# An antibody against a Cro/CI family regulator from Acidithiobacillus

Let us begin with an arginine. It sat on a helix of our target, a Cro/CI family transcriptional regulator from Acidithiobacillus, ringed by acidic side chains from an antibody Fv. Every complex here was modelled and every binding outcome predicted, with nothing measured.

Target sequence: MEPTPSLLLALQIAGSQRALAKLAGVSQPAVHKWVKGLSSPGLKASVQIERATNGAVRCSDLRPDIFGPPDTTPGTGPIKPSQLPLHRRNHDHE

Starting antibody: VH: EVQLVQSGAEVKKPGASVKVSCKASGYTFTDYDMYWVRQAPGQGLEWIGEIDPGDGEKNFNEKFKSRATLTVDTSTSTAYLELSSLRSEDTAVYYCARFGFEPYWGQGTLVTVSS VL: DIQMTQSPSSLSASVGDRVTITCKASQNIYSLPAWFQQKPGKAPKGLIRSANILLSGVPSRFSGSGSGTDFTLTISSLQPEDFATYYCQQLYLYPYTFGQGTKVEIK

Predicted starting complex, target first:
């Protein structure tokens, strides 16, 4: 099985499997299973990925069986530098 | 601003150990992994390993695992690399780097191993 | 270990030239290379993360592309301050290996 394009976008945004694991609140081996297509992000991890990517990767893109069918508009297209959380020191502003 | 300030140059004999420090400032030390890289004279970069200051988790290049020790002191926001059983091939500049969305590097520490 | 092979090992170019440096991974690293610039006696400086994401403060003449195994760093119009050695690094699997470097020199 291959990982979804949305998972691969999340991986690219995070910069490493370890970084994605931290953003999603899981272990790095769990992320490795996702990247190999052996499993999918769980409910909590999918929400955390959506939040950490500012909606560029949506939980419905990662788990349509849980969150409903993916939106066919933003979040699956090319990501621009301005859509990345490059300037954040933490997950939230303030 | 983020700064990583490393300890000064060291001259060591074969068989000795060296401990390089990397003091971090300008960010929450426990929020970011610290990794260590070295560069032998005239050569490229080699990744040694990383440590998570938040929980102490470490990952090593197997080449160094038996001789390298990575530690942190969260009270002083300082990371340490200790390399034991030194050989002349360990002569290099050793860098700490904070990994994340924006990588930051220390200034480097020259370790010279000679008889 | 994943090997990162850069081409060319060195090149000579003039100010204003378009410069292209390639990096090939020995296996799929998805979009997880980073690119660094290093000048003599200095620490490396980040340019590009995750194949094509330009880091803050890096001039727009730098760009990255590629996915899978084949990656490219491009400098669209070389400037005097761009004469340096460039490295790629993969961040997919431990150990996080670097390419051997590409030295960009004045012609």
């Amino acid at each position: 099985m291959e990982p979804t394009p949305s998972l691969l976008l999340a991986l690219q945004i995070a910069g490493s499997q370890r970084a994605l694991a931290k953003l999603a609140g899981v272990s790095q081996p769990a992320v490795h299973k996702w990247v190999k297509g052996l499993s999918s992000p769980g409910l909590k991890a999918s929400v955390q990925i959506e939040r950490a990517t500012n909606g560029a990767v949506r939980c419905s893109d990662l788990r349509p069986d849980i969150f409903g069918p993916p939106d066919t508009t933003p979040g699956t297209g090319p990501i621009k530098p301005s859509q990345l959380p490059l300037h954040r020191r933490n997950h939230d502003h303030e | 601003e983020v700064q990583l300030v490393q300890s000064g140059a060291e001259v060591k004999k074969p068989g000795a150990s060296v401990k390089v420090s990397c003091k971090a400032s300008g960010y929450t030390f426990t929020d970011y992994d610290m990794y260590w890289v070295r560069q032998a004279p005239g050569q490229g970069l080699e990744w040694i390993g990383e440590i998570d200051p938040g929980d102490g988790e470490k990952n090593f290049n197997e080449k160094f695992k038996s001789r390298a020790t990575l530690t942190v002191d969260t009270s002083t926001s300082t990371a340490y690399l200790e390399l034991s059983s030194l050989r002349s091939e360990d002569t290099a500049v050793y860098y700490c780097a904070r990994f994340g969305f924006e990588p930051y590097w220390g200034q480097g520490t020259l370790v010279t191993v000679s008889s | 270990d994943i090997q990162m092979t850069q081409s060319p090992s060195s090149l000579s170019a003039s100010v204003g030239d378009r410069v292209t440096i390639t990096c090939k991974a020995s296996q799929n690293i998805y979009s997880l290379p980073a690119w660094f610039q290093q000048k003599p006696g200095k620490a490396p400086k980040g340019l590009i993360r995750s194949a094509n994401i330009l880091l803050s403060g890096v001039p727009s003449r730098f760009s990255g592309s590629g996915s899978g195994t084949d990656f490219t760093l491009t400098i669209s119009s070389l400037q005097p301050e761009d004469f340096a050695t460039y490295y790629c690094q993969q961040l997919y699997l431990y150990p996080y290996t670097f390419g051997q470097g590409t030295k960009v020199e004045i012609k």

H: and L: mark the antibody's heavy and light chains, each numbered sequentially; unprefixed residues belong to the target.

That arginine, Arg18, formed salt bridges with H:Asp33, H:Glu50, H:Asp52 and H:Glu57, while the light chain met Val35 and the stretch from Leu8 to Gln17. Each mutant was built on and compared with the best design so far, the parent.

## H:aspartate 52 to glutamate

With H:aspartate 52 to glutamate, computed binding went down sharply. This CDR-H2 aspartate had bridged Arg18 and Lys22, and the mutant could not be placed reliably. Glutamate kept the charge but added a methylene, possibly disturbing the spacing.

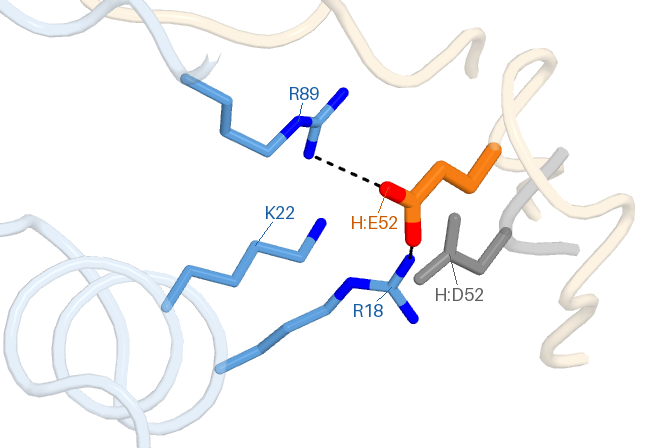
H:aspartate 52 to glutamate, with the old side chain gray, the new one orange, and target Arg18, Lys22 and Arg89 blue. Dashes in these pictures mark polar contacts in a single prediction; the text goes by what most predictions agree on, which may be fewer bonds.

## H:aspartate 52 to glutamate and L:serine 56 to asparagine

Combining H:aspartate 52 to glutamate with L:serine 56 to asparagine left the prediction about level, and the parent stayed. Here glutamate kept both salt bridges, although L:Tyr30 lost its packing against Leu11. Neither residue at L:56, in CDR-L2, steadily touched the target, so the contacts did not explain why glutamate was tolerated this time.

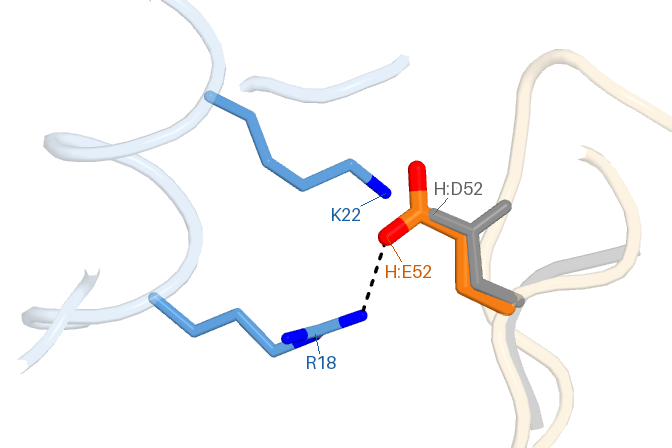
H:aspartate 52 to glutamate, beside Arg18 and Lys22.

## L:arginine 49 to tryptophan and L:tyrosine 96 to serine

The mutant carrying L:arginine 49 to tryptophan and L:tyrosine 96 to serine scored below the parent. The framework arginine had hydrogen-bonded to the Ile13 backbone, and the CDR-L3 tyrosine had grazed Ser16 and Arg18. The new arrangement was uncertain, and either swap could have been responsible.

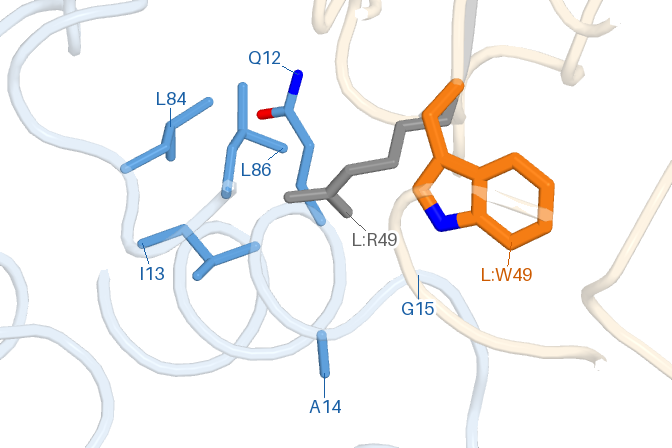
L:arginine 49 to tryptophan, overlaid on the parent's pose near Gln12, Ile13 and Ala14.

## H:aspartate 52 to lysine

Changing H:aspartate 52 to lysine put the mutant far behind in the prediction. No dependable complex emerged. A positive charge now replaced the partner of Arg18 and Lys22, making repulsion the likely cause.

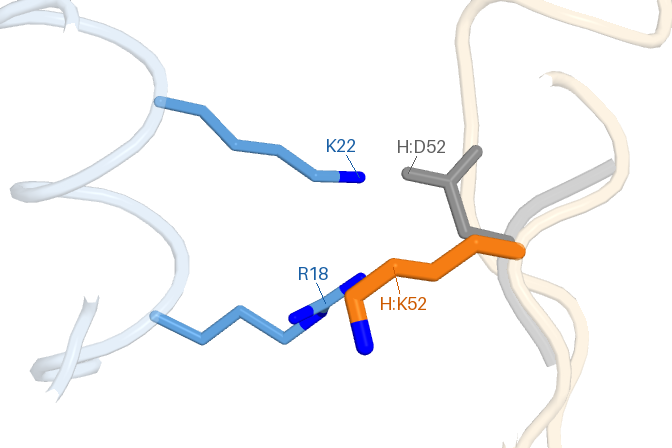
H:aspartate 52 to lysine, laid onto the parent's pose beside Arg18 and Lys22.

## H:glutamate 50 to tyrosine

After the swap of H:glutamate 50 to tyrosine, the modelled interface deteriorated badly. This CDR-H2 glutamate had both lain against Arg18 and paired with its charge. The mutant's contacts were unresolved, but a bulky, neutral ring could not have supplied that salt bridge.

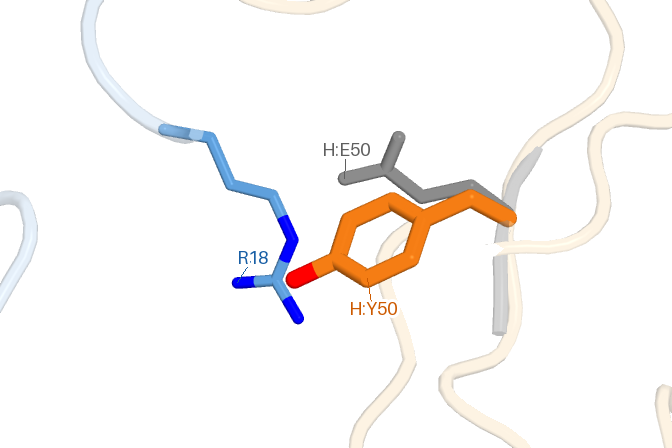
H:glutamate 50 to tyrosine, superimposed on the parent's pose at Arg18.

## L:serine 50 to leucine

L:serine 50 to leucine proved far inferior by the score. The CDR-L2 serine had nestled against Gln12, with hydrogen bonds involving the backbone of each. Leucine, larger and lacking a hydroxyl, probably crowded that close approach, though the mutant's placement was unclear.

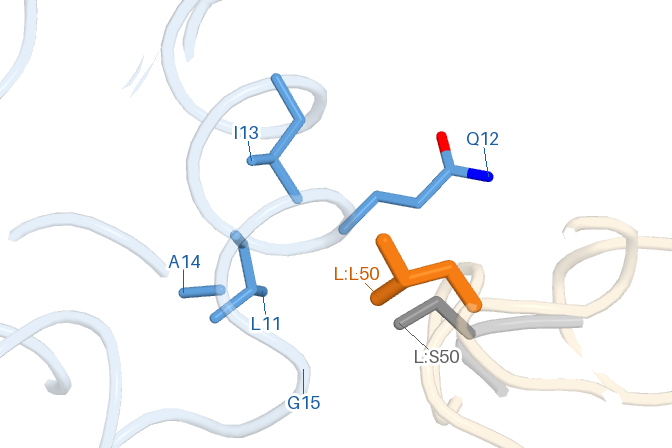
L:serine 50 to leucine, overlaid on the parent's pose along Leu11 to Gly15.

## L:tyrosine 96 to isoleucine

Computed binding fell steeply with L:tyrosine 96 to isoleucine. The ring had only brushed Ser16 and Arg18, yet the mutant found no convincing fit. Such light contacts explained little; perhaps the tyrosine supported the neighbouring loops.

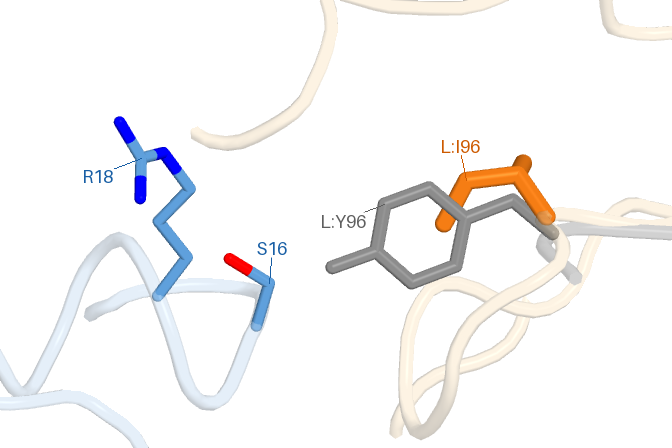
L:tyrosine 96 to isoleucine, near Ser16 and Arg18.

## L:leucine 91 to isoleucine

L:leucine 91 to isoleucine scored far below the parent. This CDR-L3 leucine had skimmed Gly15, Ser16 and Gln17, and the new contacts could not be assigned. Moving the side chain's branch closer to the backbone may have strained the loop.

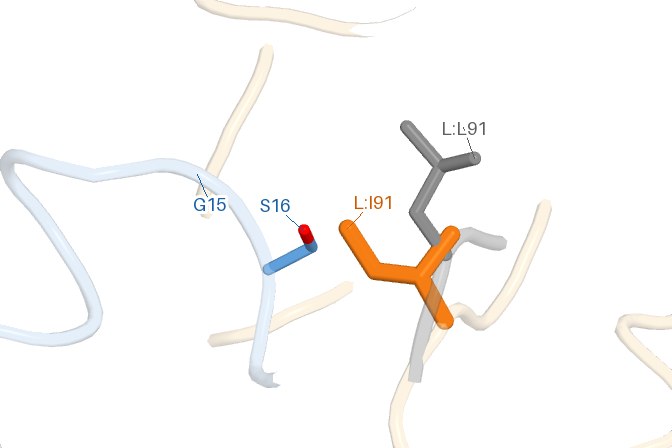
L:leucine 91 to isoleucine, beside Gly15 and Ser16.

## L:isoleucine 53 to valine

Shortening L:isoleucine 53 to valine sent computed binding down. The CDR-L2 isoleucine had made only glancing contact with Gln12, and the mutant's docking was uncertain. The contacts offered no clear reason why a single carbon mattered.

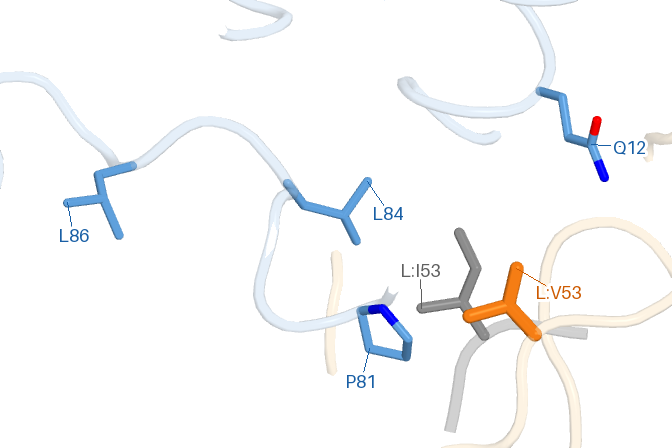
L:isoleucine 53 to valine, with Gln12, Pro81, Leu84 and Leu86.

## L:serine 31 to alanine

With L:serine 31 to alanine, computed binding went up. Both residues packed against Gln12 from CDR-L1, so the hydroxyl seemed dispensable. New packing appeared elsewhere: H:Asp31 against Arg88, H:Phe101 against Leu84, and L:Ile53 against Ile79. The smaller side chain may have let the partners settle together differently. This mutant became the parent.

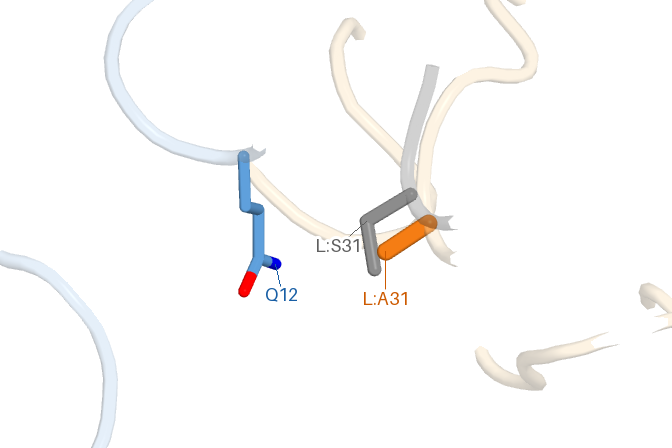
L:serine 31 to alanine, next to Gln12.

## L:leucine 32 to phenylalanine

Next door, L:leucine 32 to phenylalanine came out far behind the new parent in the prediction. Leucine had fitted against Leu11, Gly15 and Ser16. No trustworthy pose was found for the mutant; a rigid ring was probably too large so near the target's backbone.

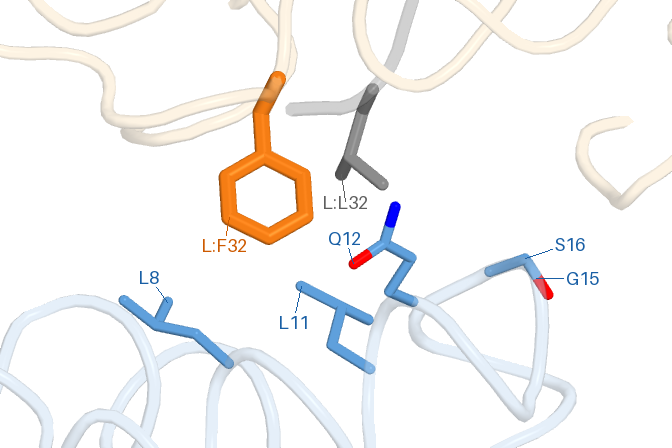
L:leucine 32 to phenylalanine, among Leu11, Gly15 and Ser16.

## L:asparagine 52 to leucine

The modelled interface deteriorated greatly with L:asparagine 52 to leucine. The CDR-L2 amide had hydrogen-bonded to Gln12, whereas the mutant's contacts remained undefined. Leucine offered similar size without polar atoms, suggesting that the hydrogen bond mattered.

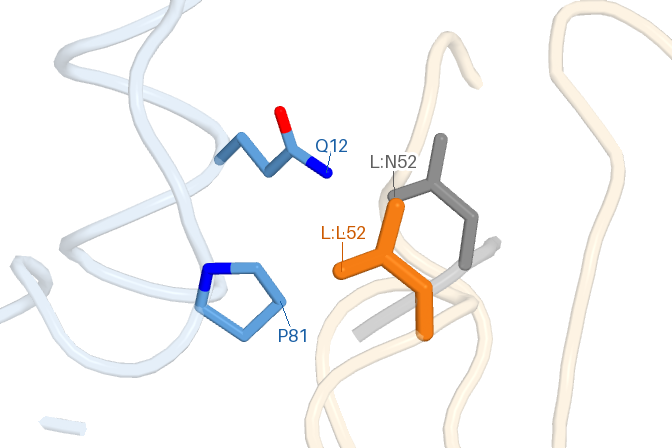
L:asparagine 52 to leucine, with Gln12 and Pro81.

## H:aspartate 33 to tyrosine

Swapping H:aspartate 33 to tyrosine drove computed binding far down. From CDR-H1, aspartate had rested against Arg18 and formed salt bridges with it and Lys22. The mutant lacked a credible binding mode, plausibly through both lost charge and added bulk.

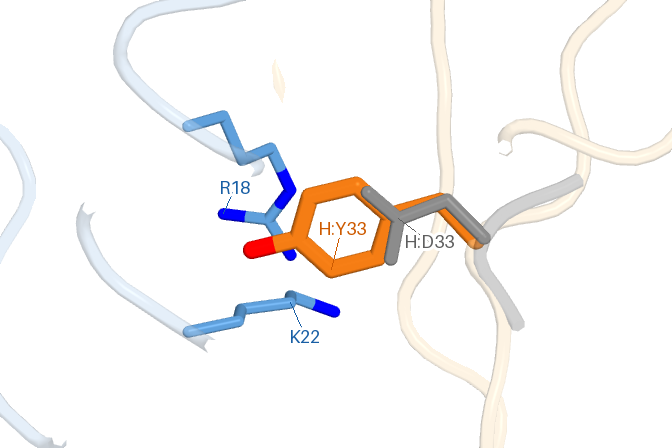
H:aspartate 33 to tyrosine, laid onto the parent's pose beside Arg18 and Lys22.

## L:leucine 93 to phenylalanine

By the score, L:leucine 93 to phenylalanine was greatly inferior. The CDR-L3 leucine had lightly touched Gln17 and His32, and the new ring packed against His32. Meanwhile, H:Asp31 lost its packing and backbone hydrogen bond with Arg88. A local gain may thus have cost contacts elsewhere, though that hardly explained so large a drop.

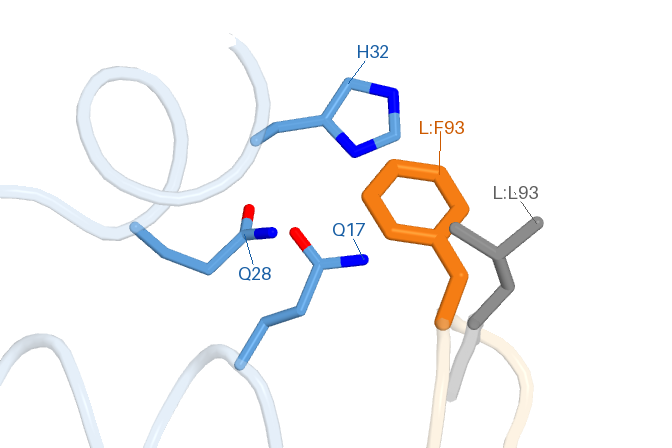
L:leucine 93 to phenylalanine, near Gln17, Gln28 and His32.

## L:tyrosine 92 to phenylalanine

L:tyrosine 92 to phenylalanine scored above the parent and was carried forward. This CDR-L3 position kept its backbone hydrogen bond to Gln17 and its packing against Gln17 and Val35, none of which needed the hydroxyl. Elsewhere, the H:Asp31 backbone bond to Arg88 and the L:Ile53 contact with Ile79 disappeared. The contacts left the gain unexplained, although a less polar ring may have suited Val35.

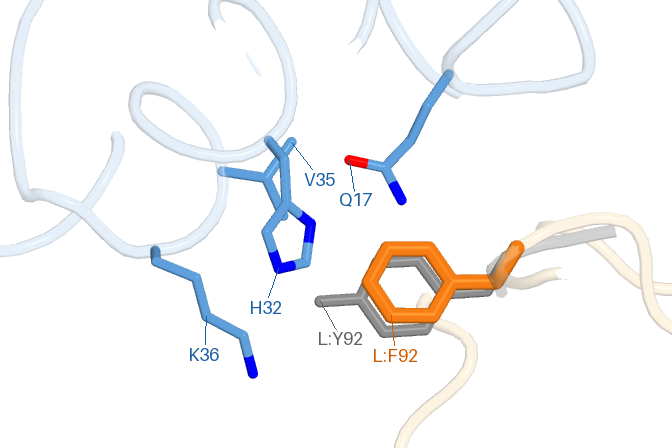
L:tyrosine 92 to phenylalanine, with Gln17, His32, Val35 and Lys36.

## H:tyrosine 32 to lysine and H:proline 103 to tyrosine

Together, H:tyrosine 32 to lysine and H:proline 103 to tyrosine improved the modelled interface, and both were kept. In CDR-H1, tyrosine had leaned on His87; lysine instead formed a salt bridge with Asp92. Neither residue at H:103 held a steady target contact, but replacing proline could have reshaped CDR-H3. The pose also shifted, and neither swap could be credited alone.

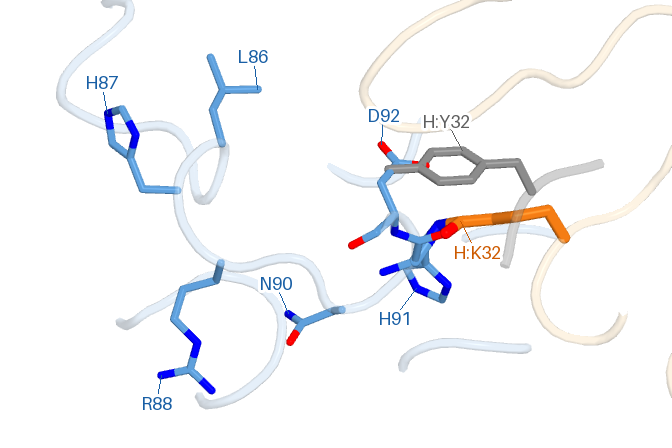
H:tyrosine 32 to lysine, near His87, His91 and Asp92.

## What the predictions favored

The best design combined L:Ala31, L:Phe92, H:Lys32 and H:Tyr103, and came out far ahead of the start in the prediction, with a confidently modelled interface.

Final antibody: VH: EVQLVQSGAEVKKPGASVKVSCKASGYTFTDKDMYWVRQAPGQGLEWIGEIDPGDGEKNFNEKFKSRATLTVDTSTSTAYLELSSLRSEDTAVYYCARFGFEYYWGQGTLVTVSS VL: DIQMTQSPSSLSASVGDRVTITCKASQNIYALPAWFQQKPGKAPKGLIRSANILLSGVPSRFSGSGSGTDFTLTISSLQPEDFATYYCQQLFLYPYTFGQGTKVEIK

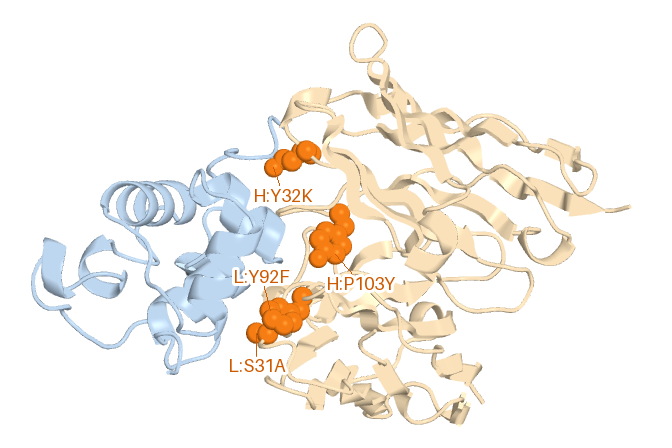
The whole final complex, with the target pale blue, the binder pale orange, and side chains differing from the start as orange spheres.

So what did this target want? Back at our arginine, the predictions favored acids: H:Asp33 and H:Asp52 shared between Arg18 and Lys22, with H:Glu50 and H:Glu57 also engaging Arg18. Around Gln12, they favored small residues, L:Ala31 and L:Ser50, and a hydrogen-bonding amide, L:Asn52, while L:Arg49 held the Ile13 backbone.

Hydrophobic side chains supplied the packing: L:Tyr30 against Leu8, Leu11 and Val35, L:Leu32 over Gly15, and L:Phe92 against Gln17 and Val35. The target's C-terminal loop region met L:Ile53, H:Phe101 and H:Tyr27, and its Asp92 paired with the positive H:Lys32 and H:Arg98.

The predictions argued against replacing the acids with aromatic or basic residues, enlarging L:Leu32 or L:Ser50, and making L:Asn52 nonpolar. They also favored leaving L:Leu91, L:Leu93 and L:Tyr96 alone, since a residue that scarcely touched the target was not necessarily free to change.